# Fitting a helical minibinder to a peptidyl-prolyl isomerase

The target is a eukaryotic peptidyl-prolyl cis-trans isomerase: MVNLTVFFDIAVDGEPLGRVSFELFADKAPKTENFHALSTGEKGFGYKGSCFHRIIPGFMCQGGDFTRHNGTGGKSIYGEKFDDENFILKHTGPGILSMANFFICTVKTEWLDGKHVVFGKVKEGVSIVEAMECFGSRNGRTSKKITIADCGQL

The starting design is an 81-residue minibinder: QNKLERAFDAASALLQLNDVAKDSGLPIVEDTQKVMREVSNRFDALPDDASDEEYAAIQVEVFMKYLPDVSREKIEAVVAQ

Predicted starting complex, target first:
Amino acid sequence: MVNLTVFFDIAVDGEPLGRVSFELFADKAPKTENFHALSTGEKGFGYKGSCFHRIIPGFMCQGGDFTRHNGTGGKSIYGEKFDDENFILKHTGPGILSMANFFICTVKTEWLDGKHVVFGKVKEGVSIVEAMECFGSRNGRTSKKITIADCGQL
Amino acid sequence: QNKLERAFDAASALLQLNDVAKDSGLPIVEDTQKVMREVSNRFDALPDDASDEEYAAIQVEVFMKYLPDVSREKIEAVVAQ
């Protein structure tokens, strides 16, 4: 059984910064499958070329909004939001419709435990994530455009 | 209402208020996880249809408790943005 490992090649205003790799906690949650498929681009869309729209030093880096680029967009591999919402009177997509966005914690965030699914962790490139924090701010706006120049499966 | 996004906004507000306190020579919150645990637990106790004002009130109340030397007006301003 092969562990799922994906990578992000990070750029700062188009200049290569380095690679972050993630070990995905395989085969369990829809969020793991979604993150993997959006990283490989196998559905014809995904994270390649998208940005980290919110970086809060001492807290986390947030990305994954490849449709609106500001945290209000993205989509999942499980279908269009609008189609599912047309058949469902209430929000019912536990884990499937919650978010196409993801975040990388840069500190211990025990106050999130049990409230959100943890589906992976940084395997290599913690120093690259730390360098990304230098371009964040307390309100989350970035001072340079931090992008996923390339991504995929290792 | 996405409670995760509200928690992220609250964490942002706490860190901004720490910067305000530090710039003014006032005590800061060192154990931000403790404060965020209290905020997050209070958010979870709110009903699913709670208003923006109810979330803001929790933040102001908790931040006033842990940053008593920062004015209420400043705390409200940071929370409201």
């Amino acid at each position: 059984m092969v562990n799922l490992t994906v990578f992000f090649d990070i750029a700062v205003d188009g200049e290569p910064l380095g690679r972050v790799s993630f070990e995905l906690f395989a085969d369990k949650a829809p969020k793991t499958e979604n993150f993997h498929a959006l990283s490989t681009g196998e559905k014809g869309f995904g994270y390649k070329g998208s940005c980290f729209h919110r970086i809060i030093p001492g807290f986390m880096c947030q990305g994954g909004d490849f449709t609106r680029h500001n945290g209000t967009g993205g989509k999942s591999i499980y279908g269009e939001k609008f189609d599912d919402e047309n058949f469902i009177l209430k929000h019912t997509g536990p884990g499937i419709l919650s978010m196409a966005n993801f975040f990388i914690c840069t500190v211990k965030t025990e106050w999130l435990d049990g409230k959100h699914v943890v589906f992976g962790k940084v395997k290599e490139g913690v120093s690259i994530v730390e360098a990304m924090e230098c371009f964040g701010s307390r309100n989350g706006r970035t001072s340079k455009k931090i992008t996923i120049a390339d991504c995929g499966q290792l | 209402q996405n409670k995760l996004e509200r928690a992220f906004d609250a964490a942002s507000a706490l860190l901004q208020l720490n910067d305000v306190a530090k710039d003014s020579g006032l005590p800061i919150v060192e154990d931000t996880q403790k404060v965020m645990r209290e905020v997050s637990n209070r958010f979870d106790a709110l009903p699913d249809d709670a208003s923006d004002e109810e979330y803001a009130a929790i933040q102001v109340e908790v931040f006033m408790k842990y940053l008593p030397d920062v004015s209420r007006e400043k705390i409200e301003a940071v929370v409201a943005q």

The site on the target is a largely hydrophobic pocket lined by Phe59, Met60, Gln62 and Phe103, with Arg54, Trp111 and His116 around it. The binder's helix 1 crosses this pocket and runs toward target Arg138, while helix 2 lies along target Glu110, Trp111 and Lys115.

Structures and effects alike are computed, not measured, and each effect reflects how a predicted interface is rated. Every round edits the template, meaning the best design so far.

## The pocket and its edges

Q: Binder Phe8 sits among target Phe59, Met60, Gln62 and Phe103, while binder Asn2 has no lasting contact. What do N2R and F8Y do?

A: Predicted binding is reduced. Tyr8 hydrogen-bonds to target His116 but leaves Met60 and Gln62, and binder Asp9 loses its salt bridge to target Arg54. The added hydroxyl may shift the ring's seating, though F8Y is not tested alone.

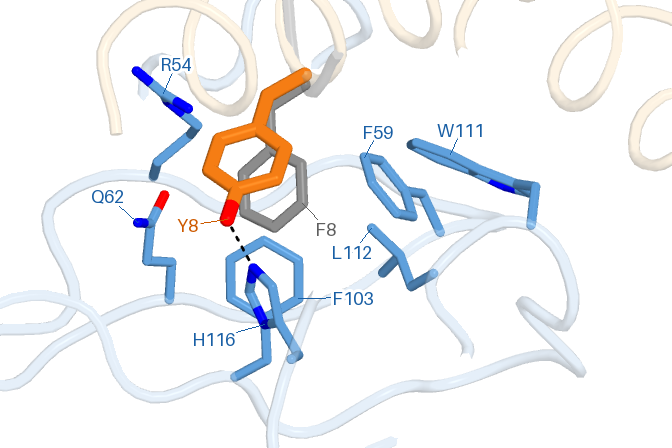
F8Y, with the old side chain gray, the new one orange, and target residues including Phe59, Phe103 and His116 blue. The close-ups each come from a single predicted structure, whose polar contacts are dashed; the text goes by what most predictions agree on, which may be fewer bonds.

Q: Binder Ser12 hydrogen-bonds to the backbone of target Arg138, and binder Met36 rests against target Trp111. How do S12H and M36K fare?

A: The pair comes out behind in the prediction. His12 keeps the bond and reaches target Ile56 and Asn139, and Lys36 still meets Trp111, but binder Glu5 loses its salt bridge to target Arg54. Either bulk at 12 or charge at 36 could be responsible.

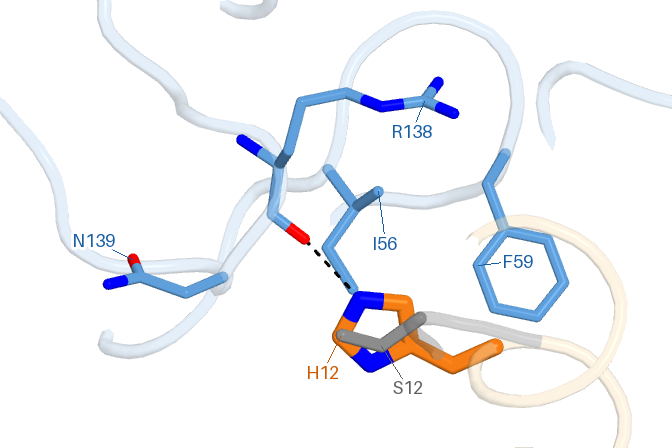
S12H beside target Ile56, Arg138 and Asn139.

Q: Binder Gln33 touches target Glu110 and hydrogen-bonds to its backbone. What happens with Q33K?

A: It is expected to hurt. Lys33 still touches Glu110, but loses the backbone bond and forms no salt bridge. An amide that can bond to the main chain seems more useful here than an opposite charge.

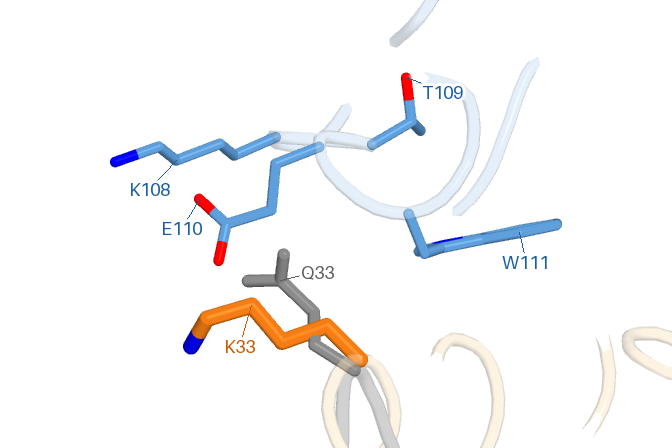
Q33K beside target Lys108, Glu110 and Trp111.

Q: Binder Ser12 offers its hydroxyl to the backbone of target Arg138. What follows when S12G removes that side chain?

A: Predicted binding is improved, and S12G enters the template. Gly12 only grazes target Ile56 and Arg138. No new contact explains the gain, but room at this spot may matter more than the hydrogen bond.

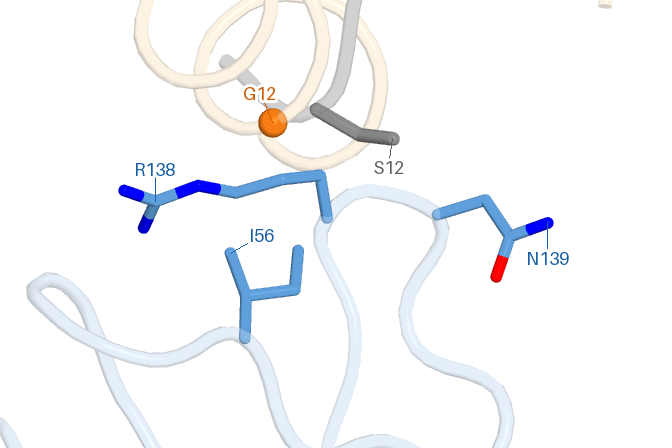
S12G beside target Ile56, Arg138 and Asn139.

## Around Arg54 and Arg138

Q: Binder Glu5 forms a salt bridge with target Arg54 and a hydrogen bond with target Gln62. What does E5H do?

A: Predicted binding is essentially unchanged, and the template keeps Glu5. His5 lies against Arg54 and hydrogen-bonds to it, which may make up for the lost interactions.

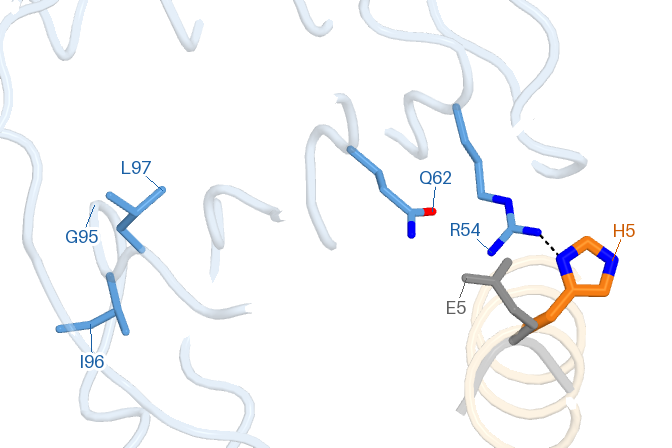
E5H near target Arg54 and Gln62.

Q: Binder Glu5 and Asp19 form salt bridges with target Arg54 and Arg138, respectively. How does the design respond to E5V and D19S?

A: It comes out far behind in the prediction. Val5 touches Arg54 without bonding to it, Ser19 loses touch with the target, and binder Asp9 also loses its bridge to Arg54. New hydrogen bonds to Arg138 from binder Gln16 and the Val78 backbone apparently cannot replace charge pairing at both arginines.

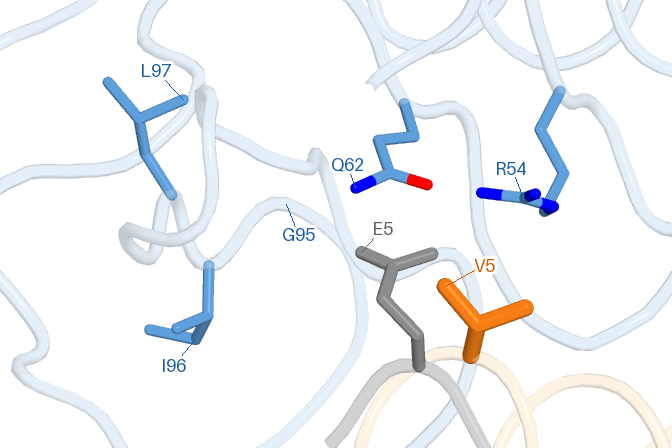
E5V near target Arg54 and Gln62.

Q: Binder Gly12 brushes target Ile56 and Arg138, while binder Glu61, in helix 3, has no regular target partner. What about G12S with E61K?

A: Predicted binding is reduced, although Ser12 regains its bond to the Arg138 backbone. This agrees with the earlier single edit favoring glycine, though E61K may contribute.

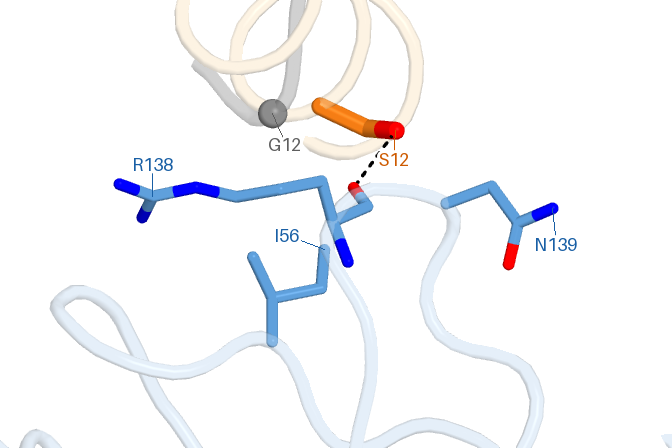
G12S beside target Ile56, Arg138 and Asn139.

## Around Trp111 and Phe59

Q: In the template, binder Ala11 touches target Phe59, and binder Gln33 bonds to the backbone of target Lys108 and Glu110. Binder Arg37 pairs with Glu110, and binder Phe63 is outside the interface. What comes of A11M, Q33N, R37K and F63Y?

A: The set comes out ahead in the prediction, and all four join the template. Met11 spans target Phe59 and Trp111, Asn33 extends the backbone bonding to Trp111, and Lys37 leans on Trp111 in place of the salt bridge. A closer fit around this tryptophan is a plausible reason, but no single edit can take the credit.

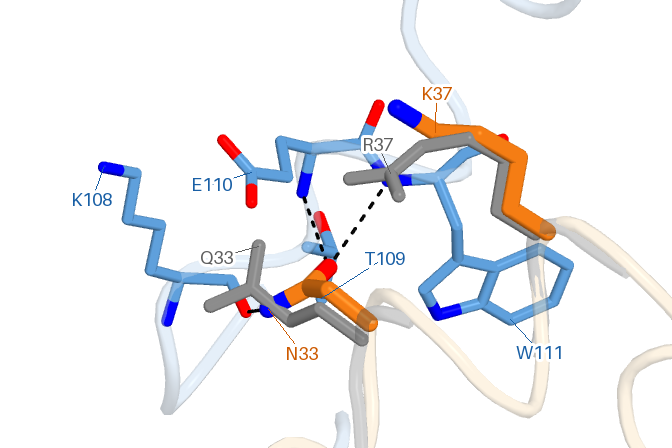
Q33N and R37K beside target Lys108, Thr109, Glu110 and Trp111.

Q: Binder Phe8 fills the pocket, also touching target Arg54 and Leu112, and binder Leu15 lies against target Arg138. What do F8W and L15E do?

A: Predicted binding is sharply reduced, and the binder cannot be placed reliably, so there are no new contacts to read. Tryptophan may be too large for the pocket, or glutamate may be a poor substitute for leucine's nonpolar surface.

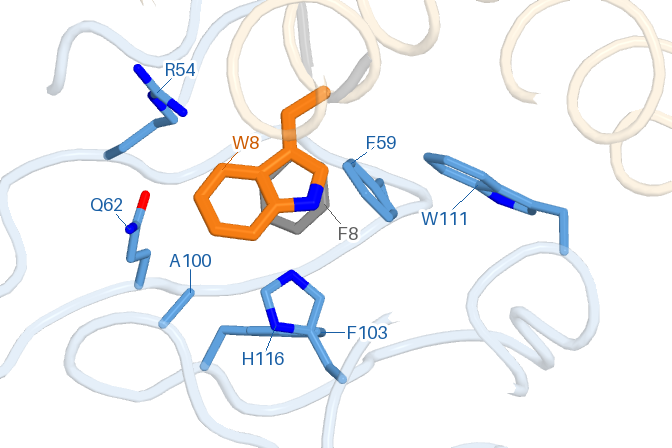
F8W among target Arg54, Phe59, Gln62 and Phe103.

## The rim and the length of helix 1

Q: Binder Asn41 just reaches target Lys115. What happens when N41E puts an acid there?

A: The prediction is about level, so Asn41 stays. Glu41 makes no persistent contact, a reminder that nearby opposite charges need not pair.

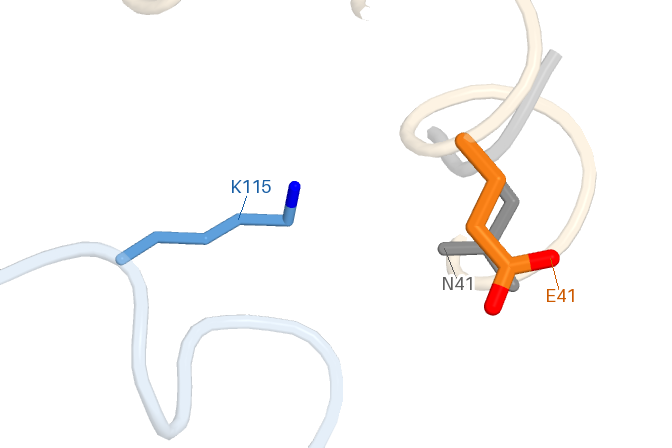
N41E near target Lys115.

Q: Binder Gln16 rests against target Arg138. How does Q16R fare?

A: Predicted binding is about the same, and the edit is not kept. Arg16 also rests against Arg138, perhaps because long, flexible side chains can touch while holding their like charges apart.

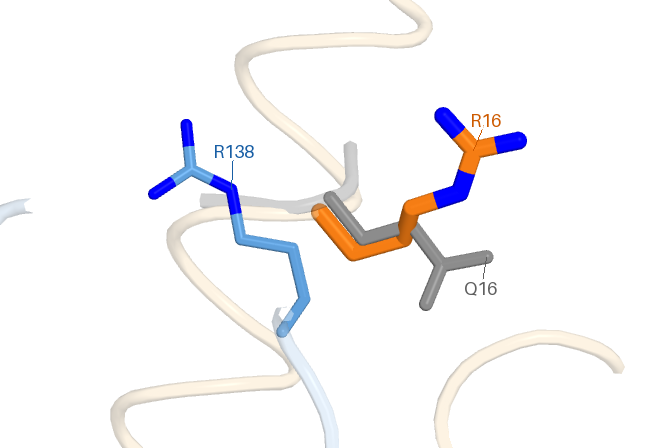
Q16R beside target Arg138.

Q: Binder Glu5 bonds to target Arg54 and Gln62, binder Leu15 and Asp19 engage target Arg138, and binder Met36 meets target Trp111. What results from E5R, L15I, D19Y and M36H?

A: They are expected to hurt greatly, and no dependable bound arrangement emerges. A positive charge facing Arg54 and the loss of the acid at Arg138 are likely causes, though the four edits cannot be separated.

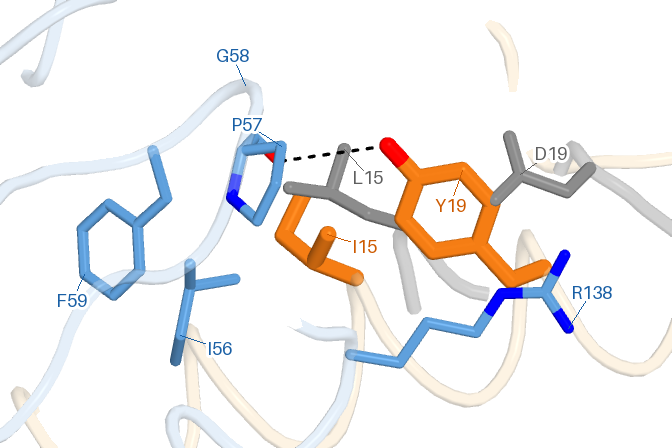
L15I and D19Y near target Pro57, Gly58 and Arg138.

Q: Binder Ala7 touches target Trp111. What does A7N change?

A: It leaves predicted binding roughly unchanged, and the template keeps Ala7. Asn7 still touches Trp111, while binder Ser40 loses its hydrogen bond to target Lys115. The position seems to tolerate a somewhat larger, polar side chain.

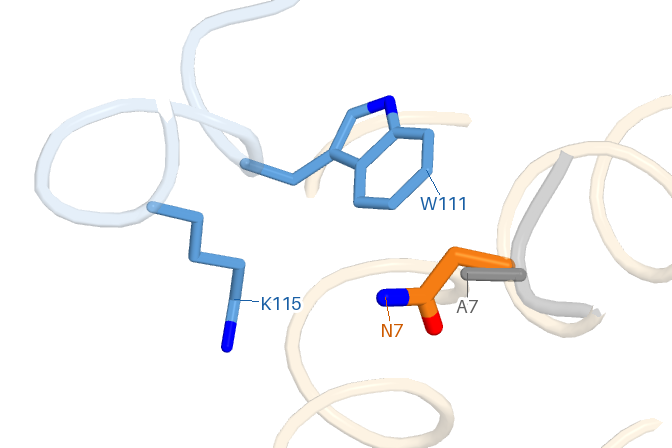
A7N near target Trp111 and Lys115.

Q: Binder Glu5 pairs with target Arg54, binder Phe8 occupies the pocket, and binder Leu15 and Met36 meet target Arg138 and Trp111, respectively. How do E5L, F8L, L15F and M36F fare together?

A: The design falls far behind in the prediction, with its position on the target uncertain. Leucine may underfill the pocket and cannot pair with Arg54, and the new rings may crowd their neighbors. Hydrophobicity alone does not appear to be enough.

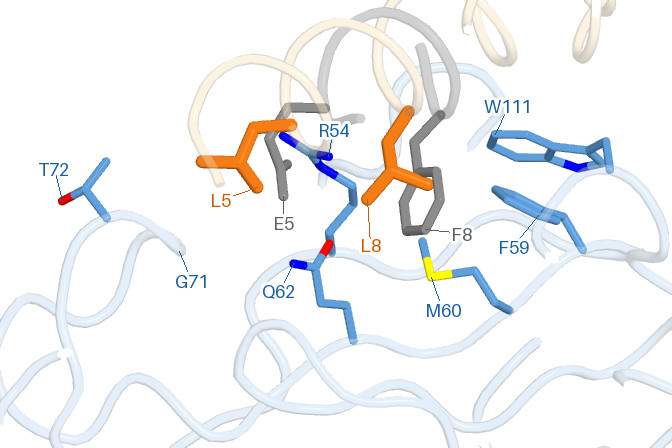
F8L and E5L near target Arg54, Phe59, Met60 and Gln62.

## The first turns of helix 1

Q: In the template, binder Leu4 only skims target Leu112, and binder Glu5 bonds to target Arg54 and Gln62. What do L4Y and E5D do?

A: They are expected to help, and both enter the template. Tyr4 lies against target His116, while Asp5 keeps the Arg54 salt bridge without the Gln62 bond. The gain may come from the aromatic contact, the shorter acid, or both.

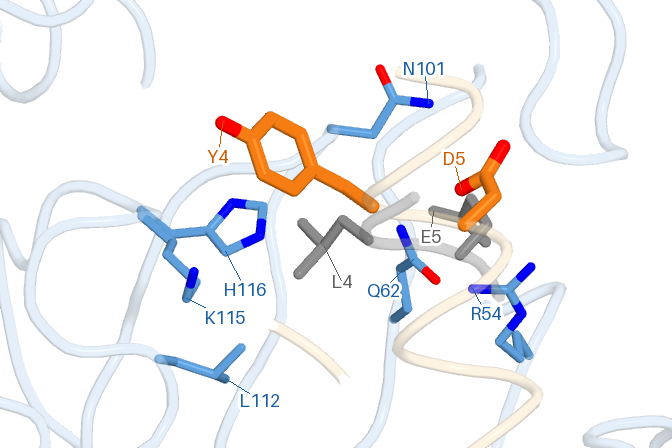
E5D and L4Y near target Arg54, Gln62, Leu112 and His116.

Q: Binder Asp5 and Asp9 pair with target Arg54, binder Gln16 touches target Arg138, and binder Gln1 has no settled partner. What follows from Q1D, D5W, D9Y and Q16W?

A: Predicted binding is greatly reduced. Trp5 hardly reaches target Gln62, Tyr9 hydrogen-bonds to Arg54, and Trp16 stays against Arg138. Binder Phe8 also loses touch with target Gln62 and Leu112. Replacing both acids with bulky rings probably costs charge pairing and disturbs the pocket fit, though no edit is isolated.

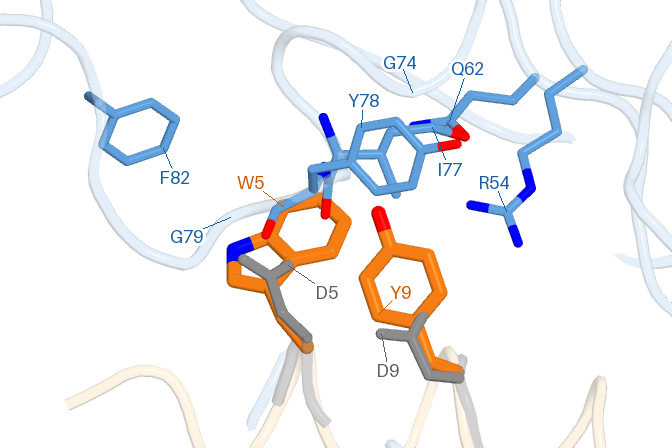
D9Y and D5W near target Arg54 and Gln62, with the old binder overlaid on the new pose.

Q: Binder Asp5 and Asp44 pair with target Arg54 and Lys115, respectively. Binder Phe8 fills the pocket, and binder Gly12 grazes target Ile56 and Arg138. What do D5E, F8H, G12N and D44N do?

A: This set comes out far behind in the prediction. His8 retains only target Phe59, Glu5 disengages, Asn12 and Asn44 make only glancing contacts, and binder Asp9 loses its salt bridge. Since Glu5 pairs with Arg54 in earlier templates, the other edits are likelier causes, with a poorly filled pocket one possibility.

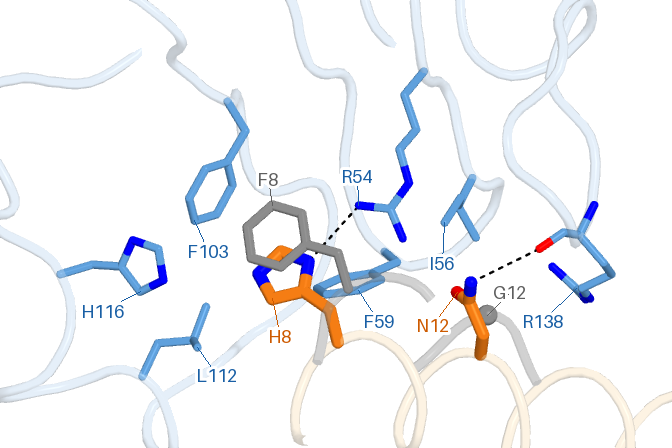
F8H and G12N near target Arg54, Ile56, Phe59, Phe103 and Arg138.

## The whole interface

The best design carries L4Y, E5D, A11M, S12G, Q33N, R37K and F63Y. Its predicted binding is much improved over the start, and its interface is modelled with confidence.

Its sequence is: QNKYDRAFDAMGALLQLNDVAKDSGLPIVEDTNKVMKEVSNRFDALPDDASDEEYAAIQVEVYMKYLPDVSREKIEAVVAQ

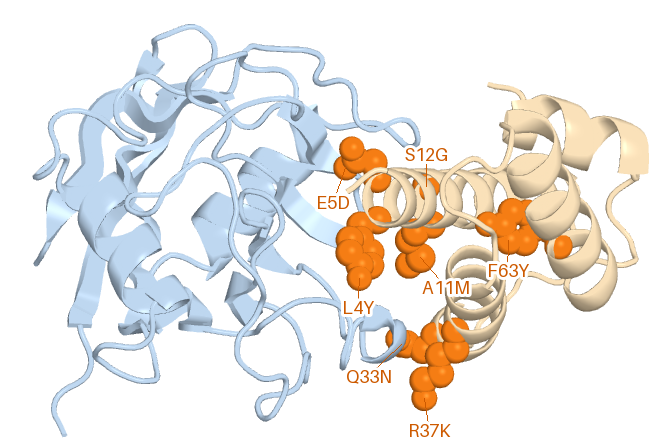
The final complex, with the target pale blue, the binder pale orange and the side chains that differ from the start as orange spheres.

On the binder's helix 1, the predictions favor phenylalanine at 8 to fill the pocket, acids at 5 and 9 for target Arg54, and leucine at 15 with an acid at 19 for target Arg138. Histidine is tolerated at 5, and glycine is preferred to serine at 12. Tyrosine at 4, against target His116, and methionine at 11, across target Phe59 and Trp111, each belong to a favored set of edits.

On helix 2, they favor an amide at 33 that bonds to the target backbone around Glu110. In the final model, binder Met36, Lys37 and Ser40 cover target Trp111, Lys37 also pairs with target Glu110, and binder Asp44 pairs with target Lys115.

The predictions argue against lysine at 33. With less certainty, because the edits come in groups, they also argue against replacing Phe8, adding bulk at 12, or stripping several acids from the positions that face the target's arginines.